A protein surface that mixes oily and charged side chains asks two things of a binder at once: cover the nonpolar patches, and offer partners to any charges it shuts away from water. The largely helical site considered here, on 6,7-dimethyl-8-ribityllumazine synthase from Archaeoglobus fulgidus, has that mixed character. The binder was a nanobody, and a script chose swaps one at a time, applying each to the best design so far, the baseline. Nothing was tested at the bench, so all structures and all changes in binding are a model's predictions.

Target sequence: MEKVKLGMVVAEFNRDITYMMEILGKEHAEFLGAEVSEVIRVPGTFDIPIAVKKMLEKGRVDAVVAIGCVIEGETEHDEIVAQHAARKIMDLSLEYGKPVTLGISGPGMGRIAATERVDYAKRAVEAAVKLVKRLKEYDAEGS

Starting nanobody: DVQLQASGGGSVQAGGSLRLSCVASQNIDSFIIMGWYRQVPGSQRERVALIANYGTNYAGSVEGRFTISRDNAKNSIYLQMNNLKPEDSAVYYCRADSPGSYWGQGTQVTVSS

Predicted complex (target, then binder):
Amino acid sequence: MEKVKLGMVVAEFNRDITYMMEILGKEHAEFLGAEVSEVIRVPGTFDIPIAVKKMLEKGRVDAVVAIGCVIEGETEHDEIVAQHAARKIMDLSLEYGKPVTLGISGPGMGRIAATERVDYAKRAVEAAVKLVKRLKEYDAEGS
Amino acid sequence: DVQLQASGGGSVQAGGSLRLSCVASQNIDSFIIMGWYRQVPGSQRERVALIANYGTNYAGSVEGRFTISRDNAKNSIYLQMNNLKPEDSAVYYCRADSPGSYWGQGTQVTVSS
Repeated sequence: MEKVKLGMVVAEFNRDITYMMEILGKEHAEFLGAEVSEVIRVPGTFDIPIAVKKMLEKGRVDAVVAIGCVIEGETEHDEIVAQHAARKIMDLSLEYGKPVTLGISGPGMGRIAATERVDYAKRAVEAAVKLVKRLKEYDAEGS
Repeated sequence: DVQLQASGGGSVQAGGSLRLSCVASQNIDSFIIMGWYRQVPGSQRERVALIANYGTNYAGSVEGRFTISRDNAKNSIYLQMNNLKPEDSAVYYCRADSPGSYWGQGTQVTVSS
């Protein structure tokens, strides 16, 4: 089986948390036999969808993992930020026919709780790898 | 061209303690993530601990026994290793990341039963 290639889009807002999430996500990708072949870092969680779209347009990855952290009270729009990113990412995934998974800590979390959720990046990576493999298997079946 | 100098390894009996140090050649304030990894011959390097300004992360096998710390004034990170076990024997490497990814040359830890 060819190695699954993942893109990552990593928000720099709250980078103490998001950069740790990136490292843990890359480590888990290697554990699963996948490769994080492309990374785009963006200023904030609102900026994730445009970078996801860019990666999907280039067509060099099988899936994209979005990494961000939205801490309660840092913006007056923390819930809107997370909802906007999630909805747009789902739209992009359907548009391009490739998995786009979310490793976004928050909304509604304090900084300590978000720090304890750095493993969300691993779960998002695992979901992306599993989806790529299962969709390829489905495509190969039932001809 | 960032240089990381790891030290503090040695031989110790099971149940003992060691403290590893890693000194950087430049100000570590610029690195968002630093950490310790270890490698047994024939295996891949594995994460032991990571540290940022506002968080730490430990491998499950060392949680509760090892403590990572960071002293920006001394351009150093440390790994306090308590209740050492034979399976902790490895070469320990320090890492500095974001920006870039830099590794030290390693320090040997040997734990005898």

Numbering is sequential along each chain and follows no antibody scheme. At the start, the nanobody's I32 and I33 (CDR1), L50 and N57 (CDR2), and D97 and S98 (CDR3) together covered the target's R15, Y19, M20, I23 and L24. A52 and Y54 of CDR2 met the target's D16, while framework R47 formed a salt bridge with the target's E27 and lay near its like-charged K122.

The first round, N57D in CDR2, underperformed in silico. Asparagine had rested against the target's L24, and aspartate touched both L24 and M20. Elsewhere, the nanobody's Y37 and R95 reached the target's E27, the latter through a salt bridge, while R47 lost its packing there. A negative charge beside nonpolar side chains may have cost more than those additions returned.

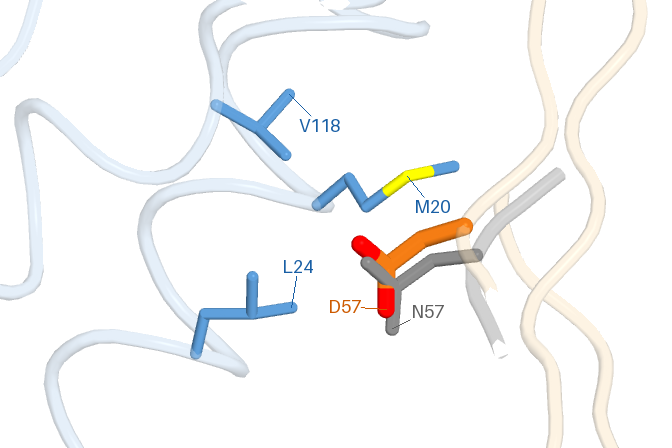
N57D near the target's M20, L24 and V118, with the old side chain in gray, the new one in orange and target residues in blue. These views use one predicted model apiece and draw its polar contacts as dashes; only those that persist from model to model count as bonds in the text.

A52Y, also in CDR2, was predicted to bind far worse. Alanine had fitted its methyl group against the target's D16, but with tyrosine the model could not place the nanobody reliably. The likely trouble was too little room for an aromatic ring.

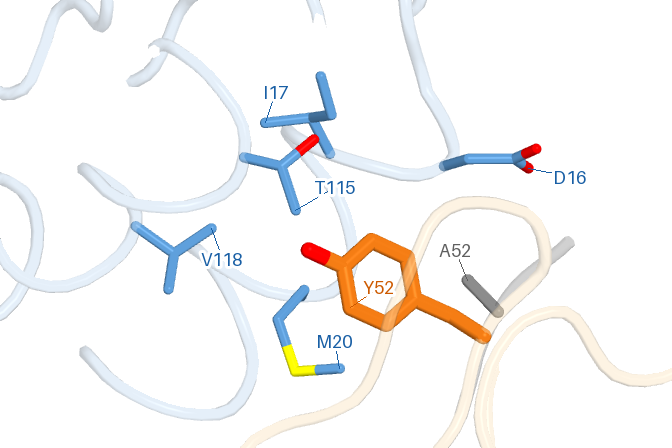
A52Y with the target's D16, I17, M20, T115 and V118.

A52M at the same spot also scored far below the baseline, and again no dependable binding pose emerged. Methionine is flexible and slimmer than tyrosine, so the two results together suggest that the space beside the target's D16 suits only a small residue.

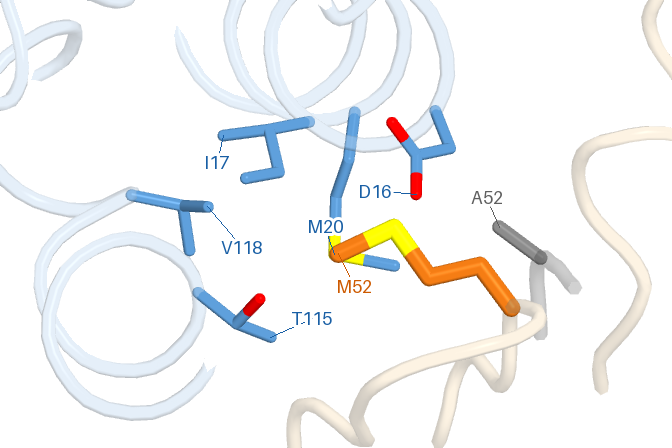
A52M with the target's D16, I17, M20, T115 and V118.

In CDR1, I32R was computed to be strongly unfavorable. Isoleucine had lain against the target's R15 and Y19, whereas the arginine variant gave no trustworthy complex. Bringing a long, positive side chain up to R15 could plausibly cause repulsion.

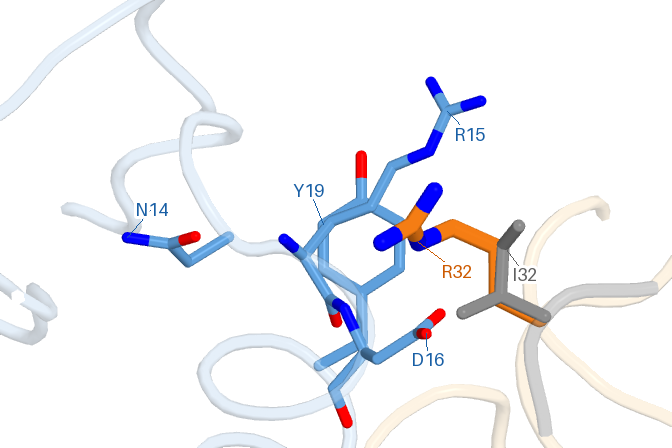
I32R, overlaid on the earlier design's pose, with the target's N14, R15, D16 and Y19.

The CDR2 swap N53H scored about level with the baseline and was set aside. Asparagine and histidine both merely grazed the target's D16, so there was apparently little to gain or lose.

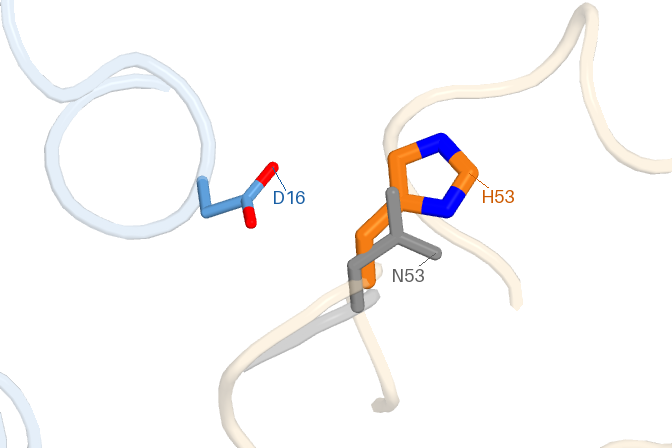
N53H beside the target's D16.

Next door, Y54R outperformed the starting design in silico. Tyrosine had simply leaned on the target's D16. Arginine lay along N14, D16 and I17, hydrogen-bonded to N14, and engaged D16 through both a salt bridge and a backbone hydrogen bond. Its positive, donor-rich tip seems well matched to this acidic, polar corner. Meanwhile the nanobody's I32 reached D16, and D97 replaced S98 against the target's Y19, adding a hydrogen bond. Y54R entered the baseline.

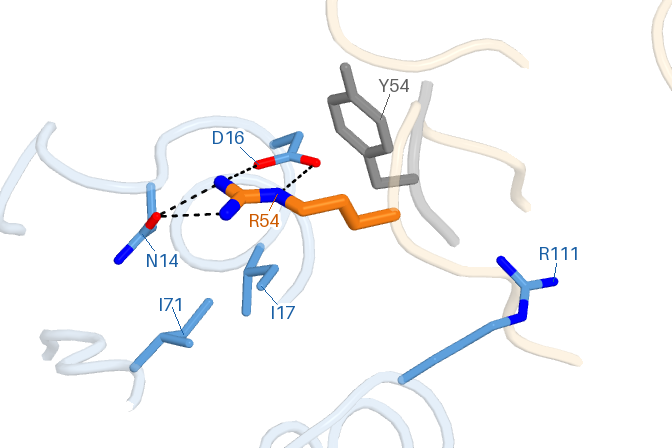
Y54R among the target's N14, D16, I17, I71 and R111.

Added on top of it, P99D in CDR3 was predicted to bind better. Neither proline nor aspartate kept a steady hold on the target, and the nanobody's I32 lost its contact with the target's D16, so the contacts do not explain the gain. A change in loop shape or overall charge is possible but unproven. The baseline now carried Y54R/P99D.

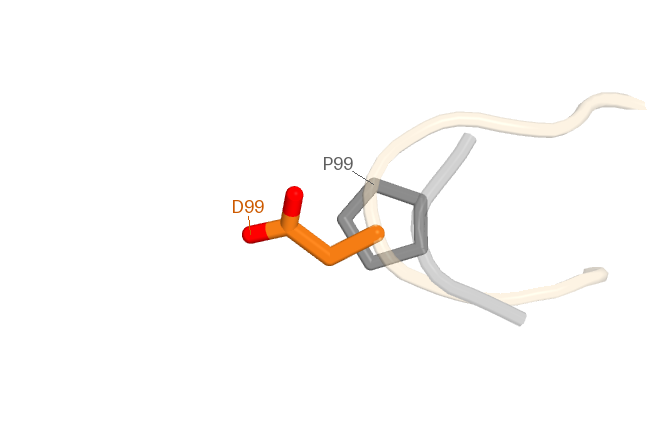
P99D, with no target residue close enough to be drawn.

R54L was expected to be a weaker binder than this new baseline, in which arginine hydrogen-bonded to the target's N14 and D16 and formed salt bridges with both D16 and E74. Leucine gave all that up and rested only against the target's R111. A hydrocarbon side chain has neither the charge nor the donors for such a network, which probably accounts for the drop.

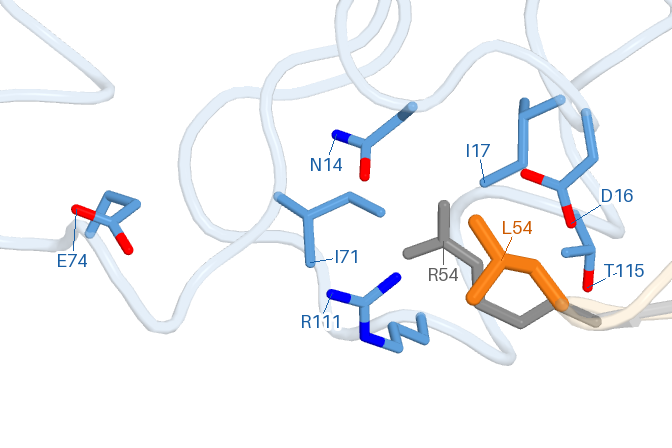
R54L among the target's N14, D16, I17, I71, E74, R111 and T115.

Back in CDR1, I32F made essentially no difference in silico and was not kept. Phenylalanine covered the target's R15 and Y19 as isoleucine had. The nanobody's A52 and R95 picked up the target's D16 and I23, respectively, while D97 let go of Y19, hydrogen bond included. The position evidently had room for a nonpolar ring.

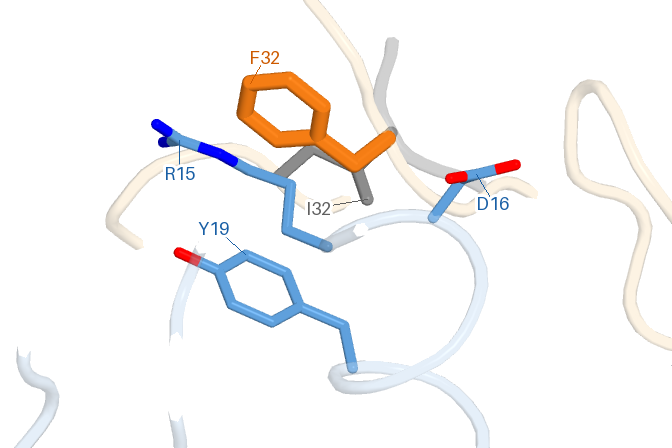
I32F against the target's R15, D16 and Y19.

I32N, in turn, scored below the baseline. Asparagine still touched the target's R15 and Y19, and the shifts at the nanobody's A52, R95 and D97 matched those seen with phenylalanine. That points to the side chain itself: a small polar amide is probably a poorer cover for the tyrosine ring and the hydrocarbon stem of R15.

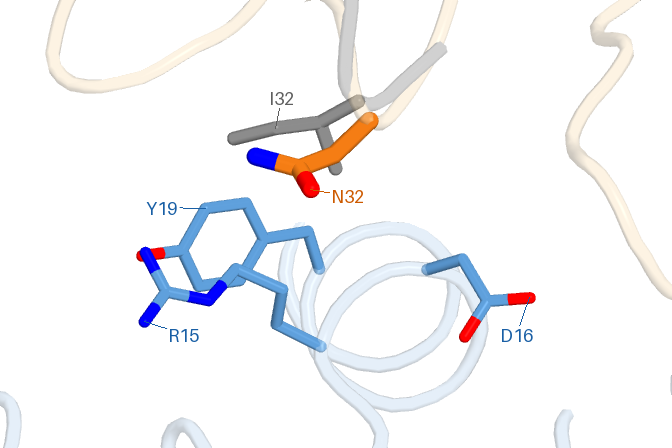
I32N against the target's R15, D16 and Y19.

With N57V in CDR2, predicted binding was about unchanged, and the baseline stood. Valine traded asparagine's contact with the target's L24 for M20 and A114, while the nanobody's L50 lost touch with M20. A compact, uncharged residue seemed to rearrange the packing without improving it.

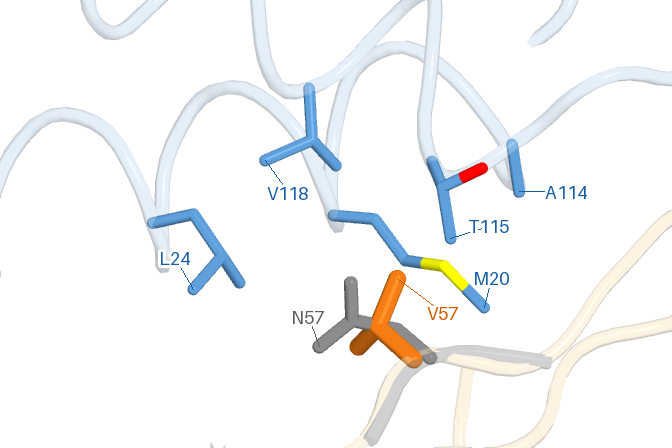
N57V near the target's M20, L24, A114, T115 and V118.

N57F was computed to be highly unfavorable. Yet phenylalanine kept the target's L24 and added M20, T115 and V118, and the nanobody's A52 regained the target's D16. These contacts alone do not account for the result, though the ring may have been too bulky to settle comfortably. Touching more of the target did not guarantee a better prediction.

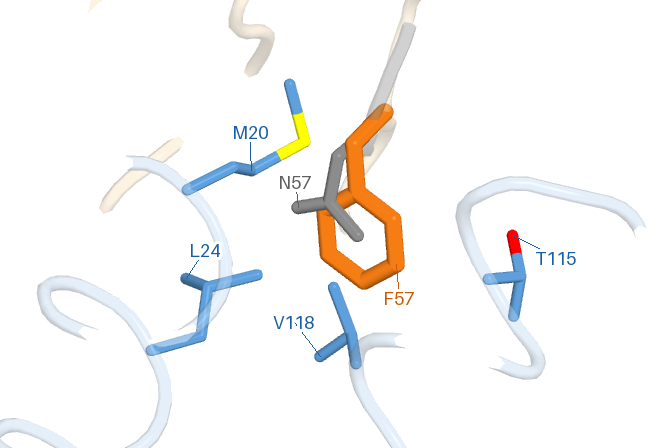
N57F near the target's M20, L24, T115 and V118.

The CDR1 swap I33Q underperformed by a wide margin in silico. Isoleucine had nestled against the target's Y19 and I23, but glutamine only brushed those residues and M20. The nanobody's A52 again met the target's D16. Exchanging a branched hydrocarbon for a flexible amide appears to have loosened the hold on this hydrophobic patch.

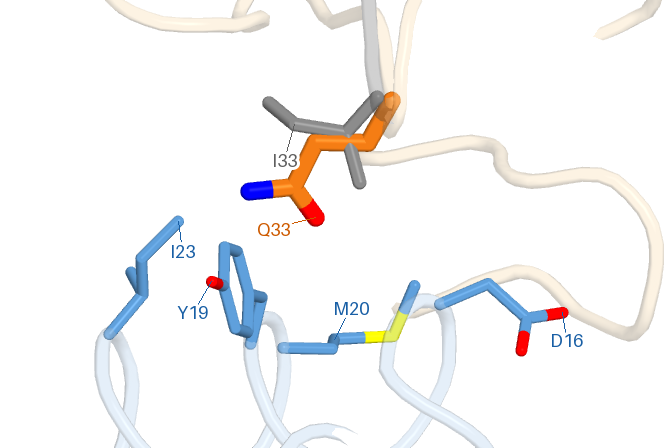
I33Q facing the target's D16, Y19, M20 and I23.

L50T in CDR2 was expected to be a much weaker binder. Leucine had spanned the target's M20 and I23, and with threonine the model found no convincing arrangement of the two proteins. Shorter and more polar, threonine presumably could not fill the same oily space.

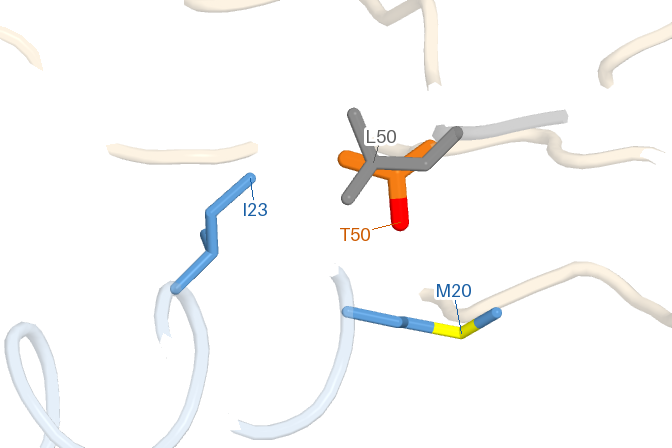
L50T facing the target's M20 and I23.

I33E was predicted to bind far worse as well. Isoleucine's fit against the target's Y19 and I23 gave way to a complex too uncertain to interpret. Since neutral glutamine had also fared badly, lost hydrophobic packing is the likely common cause, with a buried charge perhaps an extra burden.

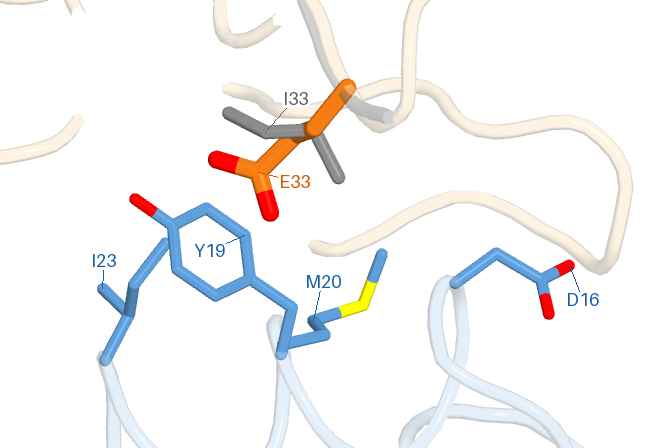
I33E, overlaid on the earlier design's pose, with the target's D16, Y19, M20 and I23.

R54N in CDR2 scored below the baseline. Asparagine hydrogen-bonded to the target's D16 and touched R111, but it lost arginine's link to N14 and the salt bridges with D16 and E74. Set beside tyrosine and leucine, it suggests that polarity alone was not enough, and that reach and positive charge mattered.

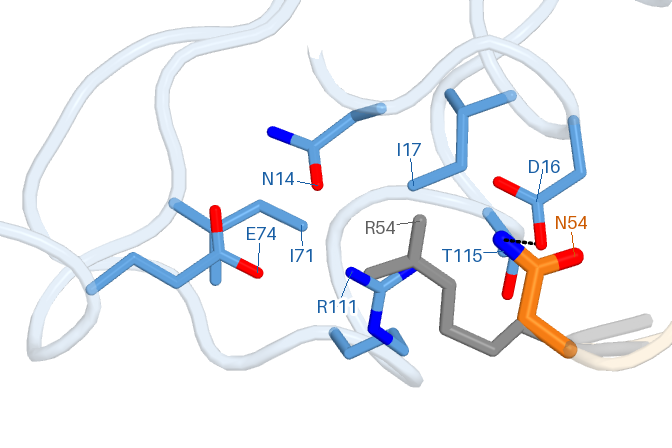
R54N among the target's N14, D16, I17, I71, E74, R111 and T115.

S101T in CDR3 was computed to be roughly neutral and was not adopted. Serine and threonine each just skimmed the target's Y19, leaving the extra methyl group little to do.

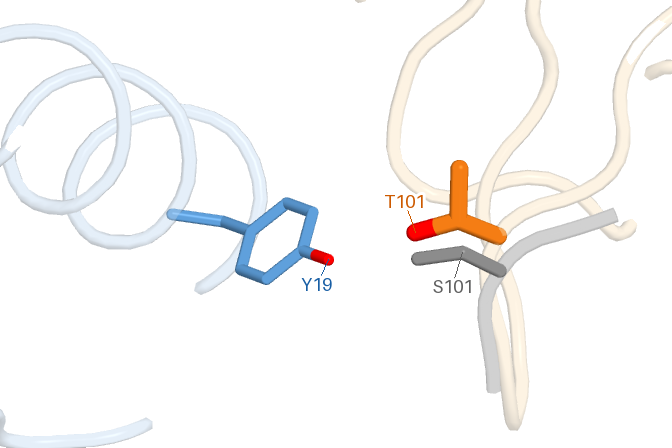
S101T beside the target's Y19.

The best design overall was Y54R/P99D. It scored far above the starting nanobody, although the model was only moderately confident of its interface.

Final nanobody: DVQLQASGGGSVQAGGSLRLSCVASQNIDSFIIMGWYRQVPGSQRERVALIANRGTNYAGSVEGRFTISRDNAKNSIYLQMNNLKPEDSAVYYCRADSDGSYWGQGTQVTVSS

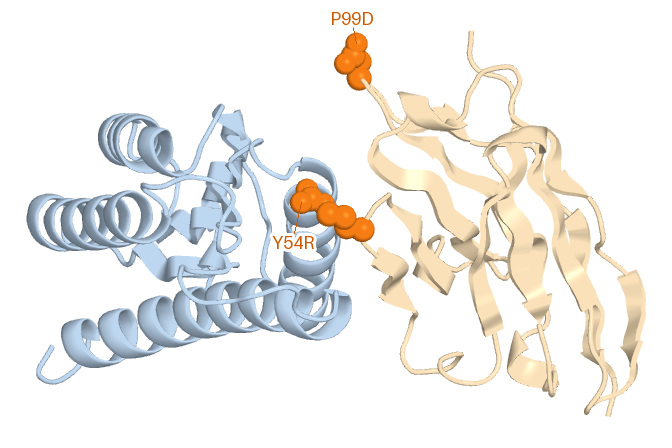
The final complex, with the target in pale blue, the nanobody in pale orange and the side chains that differ from the start as orange spheres.

For this target, the predictions favor a hydrophobic center with matching charges around it. On the nanobody, I33 and L50 cover the target's Y19, M20 and I23, while a sizable nonpolar residue at 32, isoleucine or phenylalanine, covers R15 and Y19. Arginine was the preferred choice at 54, reaching the target's N14, D16 and E74. The nanobody's R47 pairs with the target's E27 and its D97 hydrogen-bonds to Y19, though neither was tested by a swap. Aspartate at 99 is favored for reasons the contacts leave open.

The predictions also favor keeping nanobody position 52 small and 57 compact and uncharged, with some latitude at 53 and 101. They argue against polar or charged replacements at 32, 33 and 50, bulk at 52 or 57, a negative charge at 57, and giving up the long, positive side chain at 54.